Side-chain choices in a minibinder for the ribonuclease VapC

The binder covered a mostly helical surface of VapC, a bacterial ribonuclease. Leucines and small residues made up the middle of this patch, and polar and charged side chains lay around its rim.

The target sequence was: MSVAIDTNVLVRLLVRDDEEQYAAAQRLVDQAAATEEPVLIVLGALLETEWVLRSRYKLDKTSIAGAITALLESGDVEFEHPPTVEEALYVWTQHPGADFANCLLTARAAHLGRSRFLTFDAGAARLPGVELLG

The starting binder, 67 residues long, was: MNYSEKERRILRVLYMLADIMVEQKKQGAPQRVLDFLLHVKEMLAYRKPKLKEAMKPIIKELKKLKK

In silico complex, binder last:
Amino acid sequence: MSVAIDTNVLVRLLVRDDEEQYAAAQRLVDQAAATEEPVLIVLGALLETEWVLRSRYKLDKTSIAGAITALLESGDVEFEHPPTVEEALYVWTQHPGADFANCLLTARAAHLGRSRFLTFDAGAARLPGVELLG
Amino acid sequence: MNYSEKERRILRVLYMLADIMVEQKKQGAPQRVLDFLLHVKEMLAYRKPKLKEAMKPIIKELKKLKK
Repeated sequence: MSVAIDTNVLVRLLVRDDEEQYAAAQRLVDQAAATEEPVLIVLGALLETEWVLRSRYKLDKTSIAGAITALLESGDVEFEHPPTVEEALYVWTQHPGADFANCLLTARAAHLGRSRFLTFDAGAARLPGVELLG
Repeated sequence: MNYSEKERRILRVLYMLADIMVEQKKQGAPQRVLDFLLHVKEMLAYRKPKLKEAMKPIIKELKKLKK
């Protein structure tokens, strides 16, 4: 009875701006905790969640990073690849102008053994191991 | 108080979130940010009575920041 959740479920759990959907999400997390099979969050859902929290809910980087760190440490949910999330958070905090998406993508690519990450994004090119293409 | 390693990790995160909330209030963050941070803390302590008890005084003080 292991499940994964999408961005909308995770957002409702984190924001609680819809009490019925929050209650449903919380029941799911309770069920997962009772069976010790934490709810899975794939990296794509995490990526989209940060964008939603920033763009729709106007939350700042520090608050969003704090929430992701809290989820990572709690054990109540499971990320697809926790070391990638940990590295992304670290790099994100070290580079104030960096986007979370760029930190997550580059961390995953490095974990998959790629030594160079190429981008057209000049801001992303400031990250370690990232180069501007062209 | 006797806490497991997992409980100690969660407590450090709860204190981290409290510190973020205090700093956000000092910087004039809008109420939605403070509500978000308080909610994340309460979510993490959900169904963890030892941790909920440990955080009671801090949560009480943090709720004063939301006025």

The binder's first helix ran along the target from T62 to S74, while its second crossed target L13, L14 and A67 and reached toward D30. All structures and binding effects described here were inferred by computation, not measured. Each design was made from the working design, meaning the best so far, and compared with it.

The binder mutation L44->Y was strongly disfavored by the calculation. Leucine, in the second helix, had rested against target A70, and tyrosine touched both A70 and S74. Binder R47 gained a salt bridge to target D76, but binder Y46 lost its packing on target Q26 and D30, and binder Q24 its hydrogen bond to target S63. The large ring may have fitted only by shifting the interface.

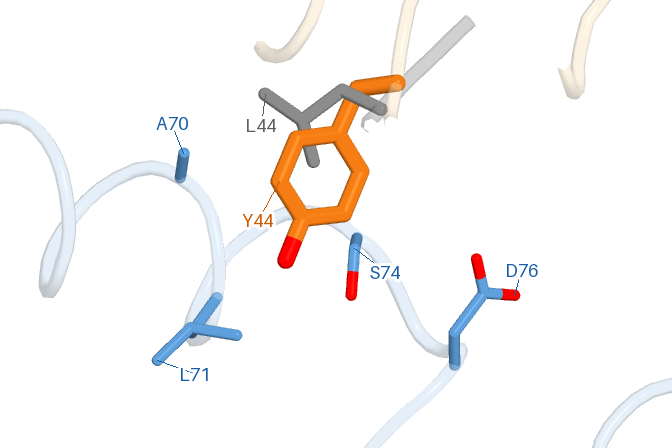
L44->Y beside target A70, L71, S74 and D76, with the old side chain in gray, the new one in orange and target residues in blue. Here and below, any dashes link polar atoms that lie close in one sampled model; some don't hold up in repeat predictions, and the text doesn't count them.

The calculation heavily disfavored L44->D, at the same position. This design could not be placed reliably on the target, so its contacts were unknown. A plausible cost was bringing a charged carboxylate, which prefers water, against the methyl group of target A70.

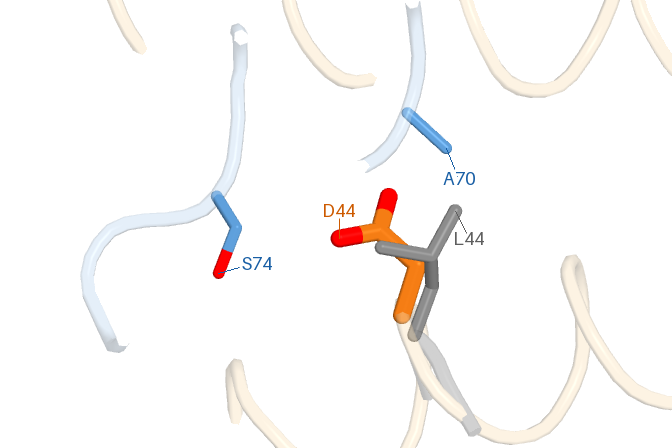
L44->D with target A70 and S74.

K6->G + V33->L + M43->I was disfavored by a wide margin. Binder M43 had lain against target L13 and L14, whereas binder K6 and V33 had only grazed the target. No dependable arrangement emerged for the variant. Branched isoleucine may have lacked methionine's reach, or glycine may have loosened the first helix, but the effects could not be separated.

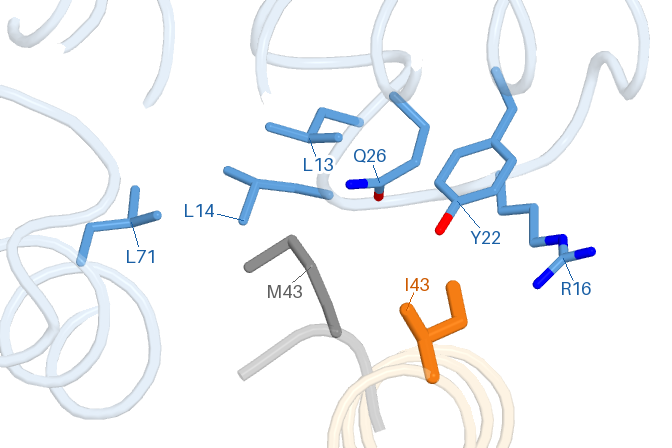
M43->I, laid onto the earlier design's pose, near target L13, L14, Y22 and L71.

With Q24->H, the calculation showed no real preference. Glutamine, in the first helix, had made hydrogen bonds to target D60 and S63. Histidine kept them and added packing on target D60 and T62. Either polar side chain apparently served, and the starting sequence remained the working design.

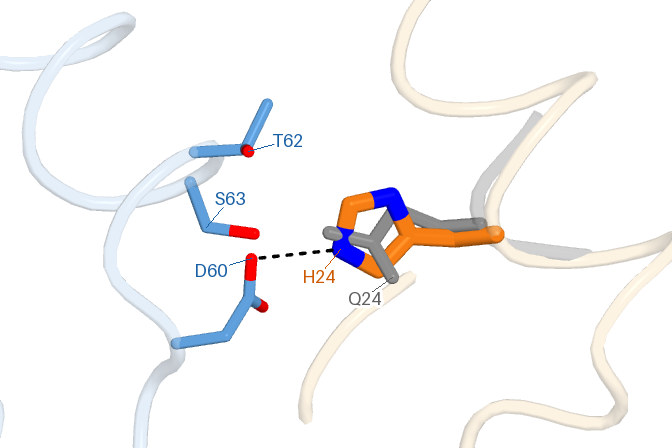
Q24->H alongside target D60, T62 and S63.

The combination I10->V + L44->F + K48->G was disfavored. Valine kept isoleucine's contact with target S74, and phenylalanine reached beyond target A70 to L71 and S74. Glycine removed the binder loop's salt bridge to target D76, although binder R47 formed one instead. Binder R9 lost its bridge to target E73, and binder Y46 its packing on target Q26 and D30. That packing had also vanished with tyrosine at 44, hinting at crowding by the ring without isolating it as the cause.

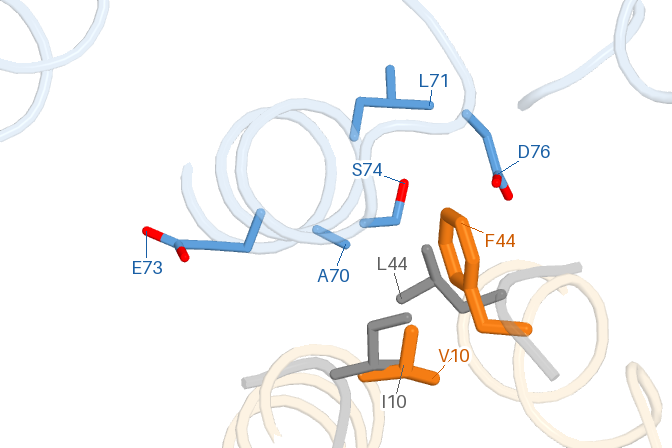
L44->F and I10->V with target A70, L71, E73, S74 and D76.

I10->T was strongly favored by the calculation and became the working design. Threonine, in the first helix, sat against target S74 as isoleucine had. Binder K6 now met target G75, and binder L17 met target A70, while binder L44 lost its packing there and binder R9 lost its salt bridge to target E73. A smaller, more polar side chain may have suited the serine at this rim, though the contacts did not explain so large a gain.

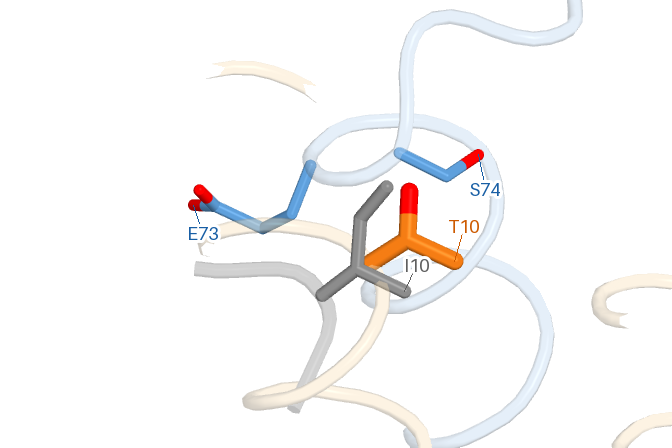
I10->T next to target E73 and S74.

On that background, L17->Y was sharply disfavored. Leucine had fitted against target G66 and A70, and the tyrosine variant gave no trustworthy model of the complex. Glycine and alanine let helices approach closely, so there was probably too little room for the ring.

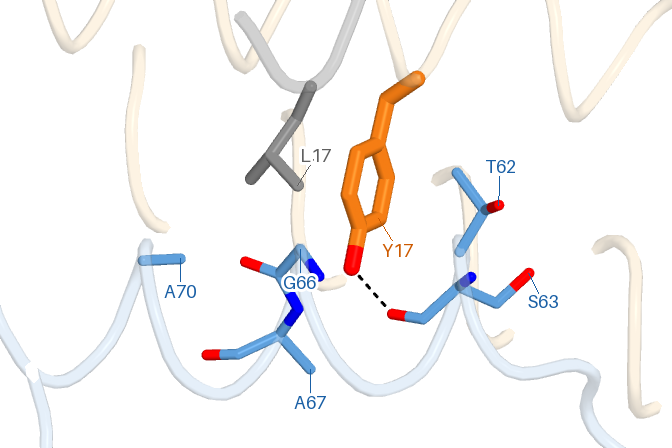
L17->Y opposite target T62, S63, G66, A67 and A70.

K6->R was neither favored nor disfavored, and lysine was kept. Arginine preserved lysine's packing on target G75, adding hydrogen bonds to the backbone of target S74 and G75 and a salt bridge to D76. At the edge of an interface, such bonds compete with water, which may be why they brought no clear benefit.

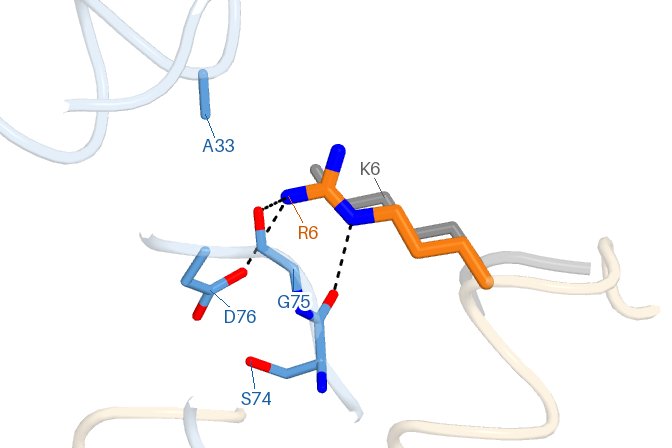
K6->R near target S74, G75 and D76.

The calculation strongly disfavored K6->L + V13->L + H39->R. Binder H39 had made a hydrogen bond to the backbone of target L13 and nestled among target L14, V15, R16 and Y22, a site that arginine merely brushed. Leucine at binder position 6 lost the contact with target G75. Leucine at binder position 13 extended past target A70 and E73 to S74, while binder T10 and L17 lost their packing on target S74 and A70, respectively. Gains elsewhere, including a salt bridge from binder E42 to target R16, did not compensate. Both the missing histidine and crowding under the first helix were plausible causes.

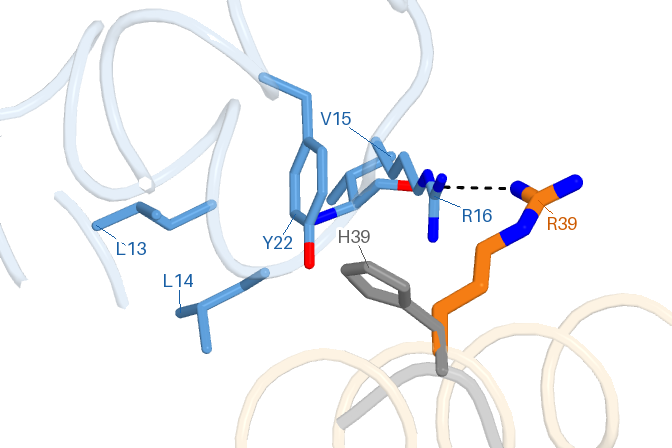
H39->R among target L13, L14, V15, R16 and Y22.

V13->G was favored, and it joined T10 in the working design. Valine had pressed on target A70 and E73, whereas glycine hardly reached A70. Other residues took up those surfaces: binder M16 and L44 gained packing on target A70, and binder R9 on target E73. Glycine usually costs helix stability, but removing the side chain may have let the binder settle closer.

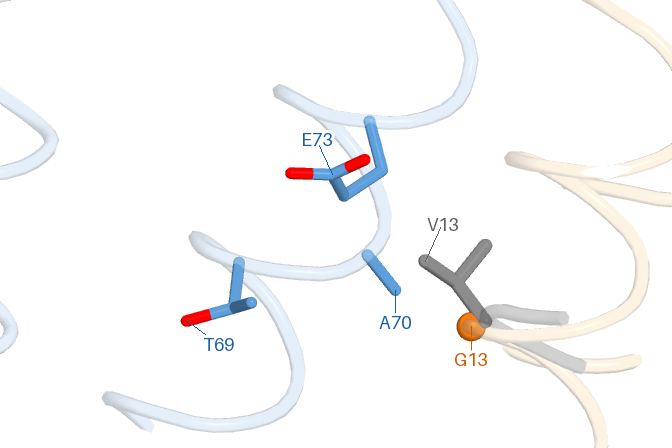
V13->G facing target T69, A70 and E73.

The calculation favored K41->I + L44->I + Y46->N, and all three second-helix mutations were carried forward. Binder position 41 made no lasting target contact before or after. Isoleucine at 44 touched target A70 and L71, as leucine had, and asparagine gave up tyrosine's packing on target Q26 and D30. Binder R47 gained packing on target V29 and D76, binder R9 traded its other contacts with target E73 for a salt bridge, and binder K6 left target G75. Removing the tyrosine may have made room for R47, but no single mutation could be credited.

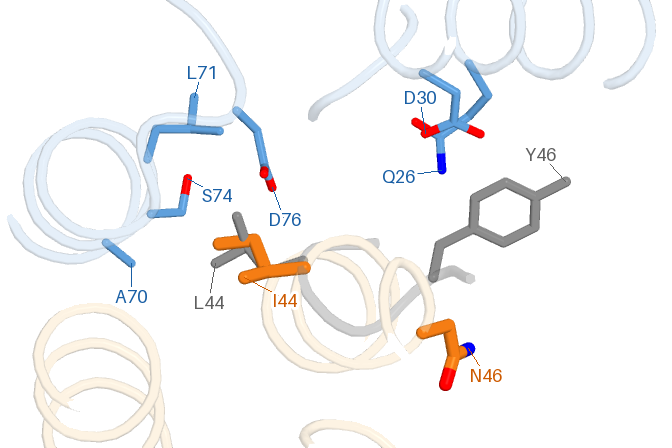
L44->I and Y46->N with target Q26, D30, A70, L71 and D76.

I20->Q + V33->Y + F36->V was greatly disfavored. Binder F36 had filled a site formed by target L14, L53, L59, S63 and A67, binder I20 had leaned on target T62, and binder V33 had skimmed the surface near target L59. The variant's position on the target was uncertain. Shrinking the phenylalanine could have left a hydrophobic hollow unfilled, although the other mutations may also have contributed.

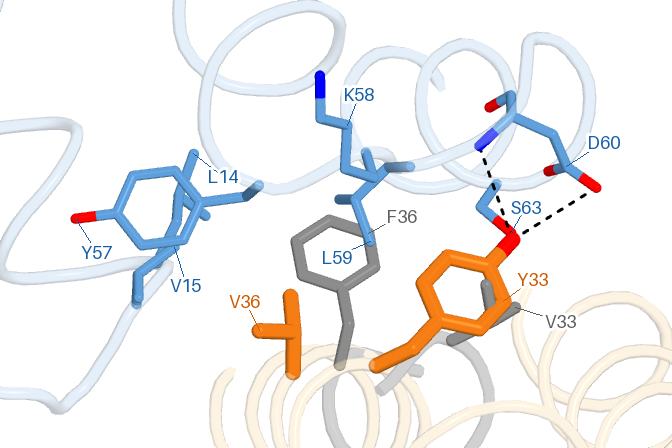
F36->V and V33->Y near target L14, Y57, L59, D60 and S63.

V40->I came out about level with the working design and was not retained. Valine had touched target A67, and the longer isoleucine also reached target L14. Meanwhile binder F36 lost contact with target L53, and binder R47 with target V29. The extra carbon seemed to redistribute the packing without improving it.

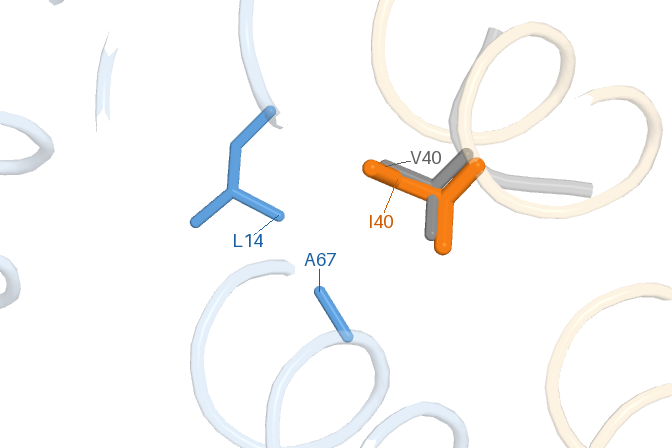
V40->I with target L14 and A67.

L17->Q was disfavored by the calculation. Glutamine stayed against target G66 but lost leucine's contact with target A70, and binder R32 no longer lay against target K58. A polar amide was probably a poorer cover for this flat, nonpolar spot. Together with the tyrosine result, this suggested that both size and hydrophobicity mattered here.

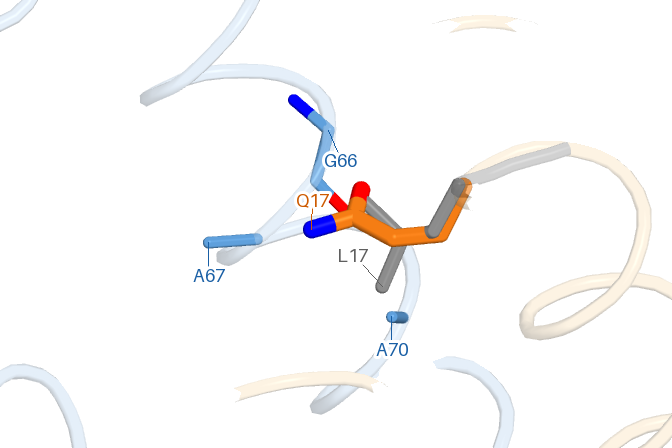
L17->Q opposite target G66, A67 and A70.

The design carrying V33->K + L37->V + I44->V was heavily disfavored. Binder position 33 remained at the fringe of the interface. Binder L37 had rested on target S63, and binder I44 on target A70 and L71, but the shorter valines made only glancing contact. Binder R9 gained some packing on target E73. The second helix was probably left underpacked, though each mutation's share was unknown.

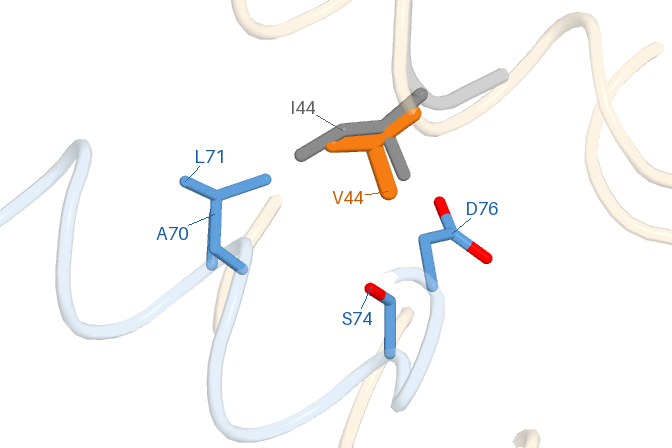
I44->V beside target A70, L71, S74 and D76.

The calculation was essentially indifferent to K64->I, so the working design was unchanged. This position lay in the binder's third helix, where neither lysine nor isoleucine had any persistent contact with the target, which likely explained the lack of effect.

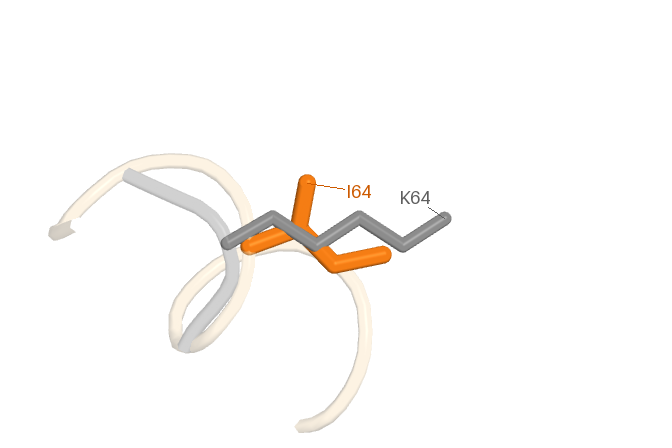
K64->I, with no target residue close enough to be drawn.

The best design overall carried I10->T + V13->G + K41->I + L44->I + Y46->N. The calculation strongly favored it over the start, and its interface was predicted with confidence.

Its sequence was: MNYSEKERRTLRGLYMLADIMVEQKKQGAPQRVLDFLLHVIEMIANRKPKLKEAMKPIIKELKKLKK

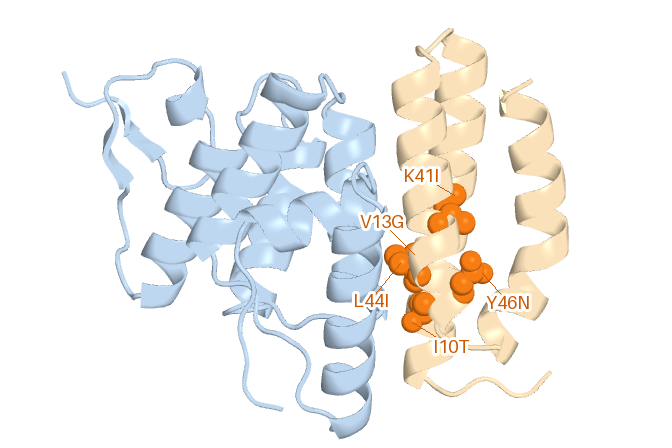
The whole final complex, with the target in pale blue, the binder in pale orange and the side chains that differ from the start as orange spheres.

Along the binder's first helix, the predictions favored a close, uncrowded fit: a small polar threonine at 10 beside target S74, glycine at 13 over target A70, and leucine at 17 against target G66 and A70. Each preference was supported by a single mutation. Binder position 24 accepted either glutamine or histidine as a hydrogen-bond partner for target D60 and S63.

Along the second helix, the favored designs kept an aromatic F36 among the target's leucines, H39 bonded to the backbone of target L13, and medium-sized hydrophobic side chains at 37, 40, 43 and 44, with leucine or isoleucine at the last of these. Much of that evidence came from combined mutations and was less certain. Around this core, binder R9, R12 and R47 paired with the target's acidic E73, D30 and D76, although those arginines were never varied.

The predictions argued against tyrosine or glutamine at binder position 17 and tyrosine or aspartate at 44, and more tentatively against enlarging 13, replacing H39 or M43, or shortening 36, 37 or 44 to valine. Added contacts alone did not ensure better predicted binding. The calculation tended to favor side chains that fitted their own site and left their neighbors room to pack.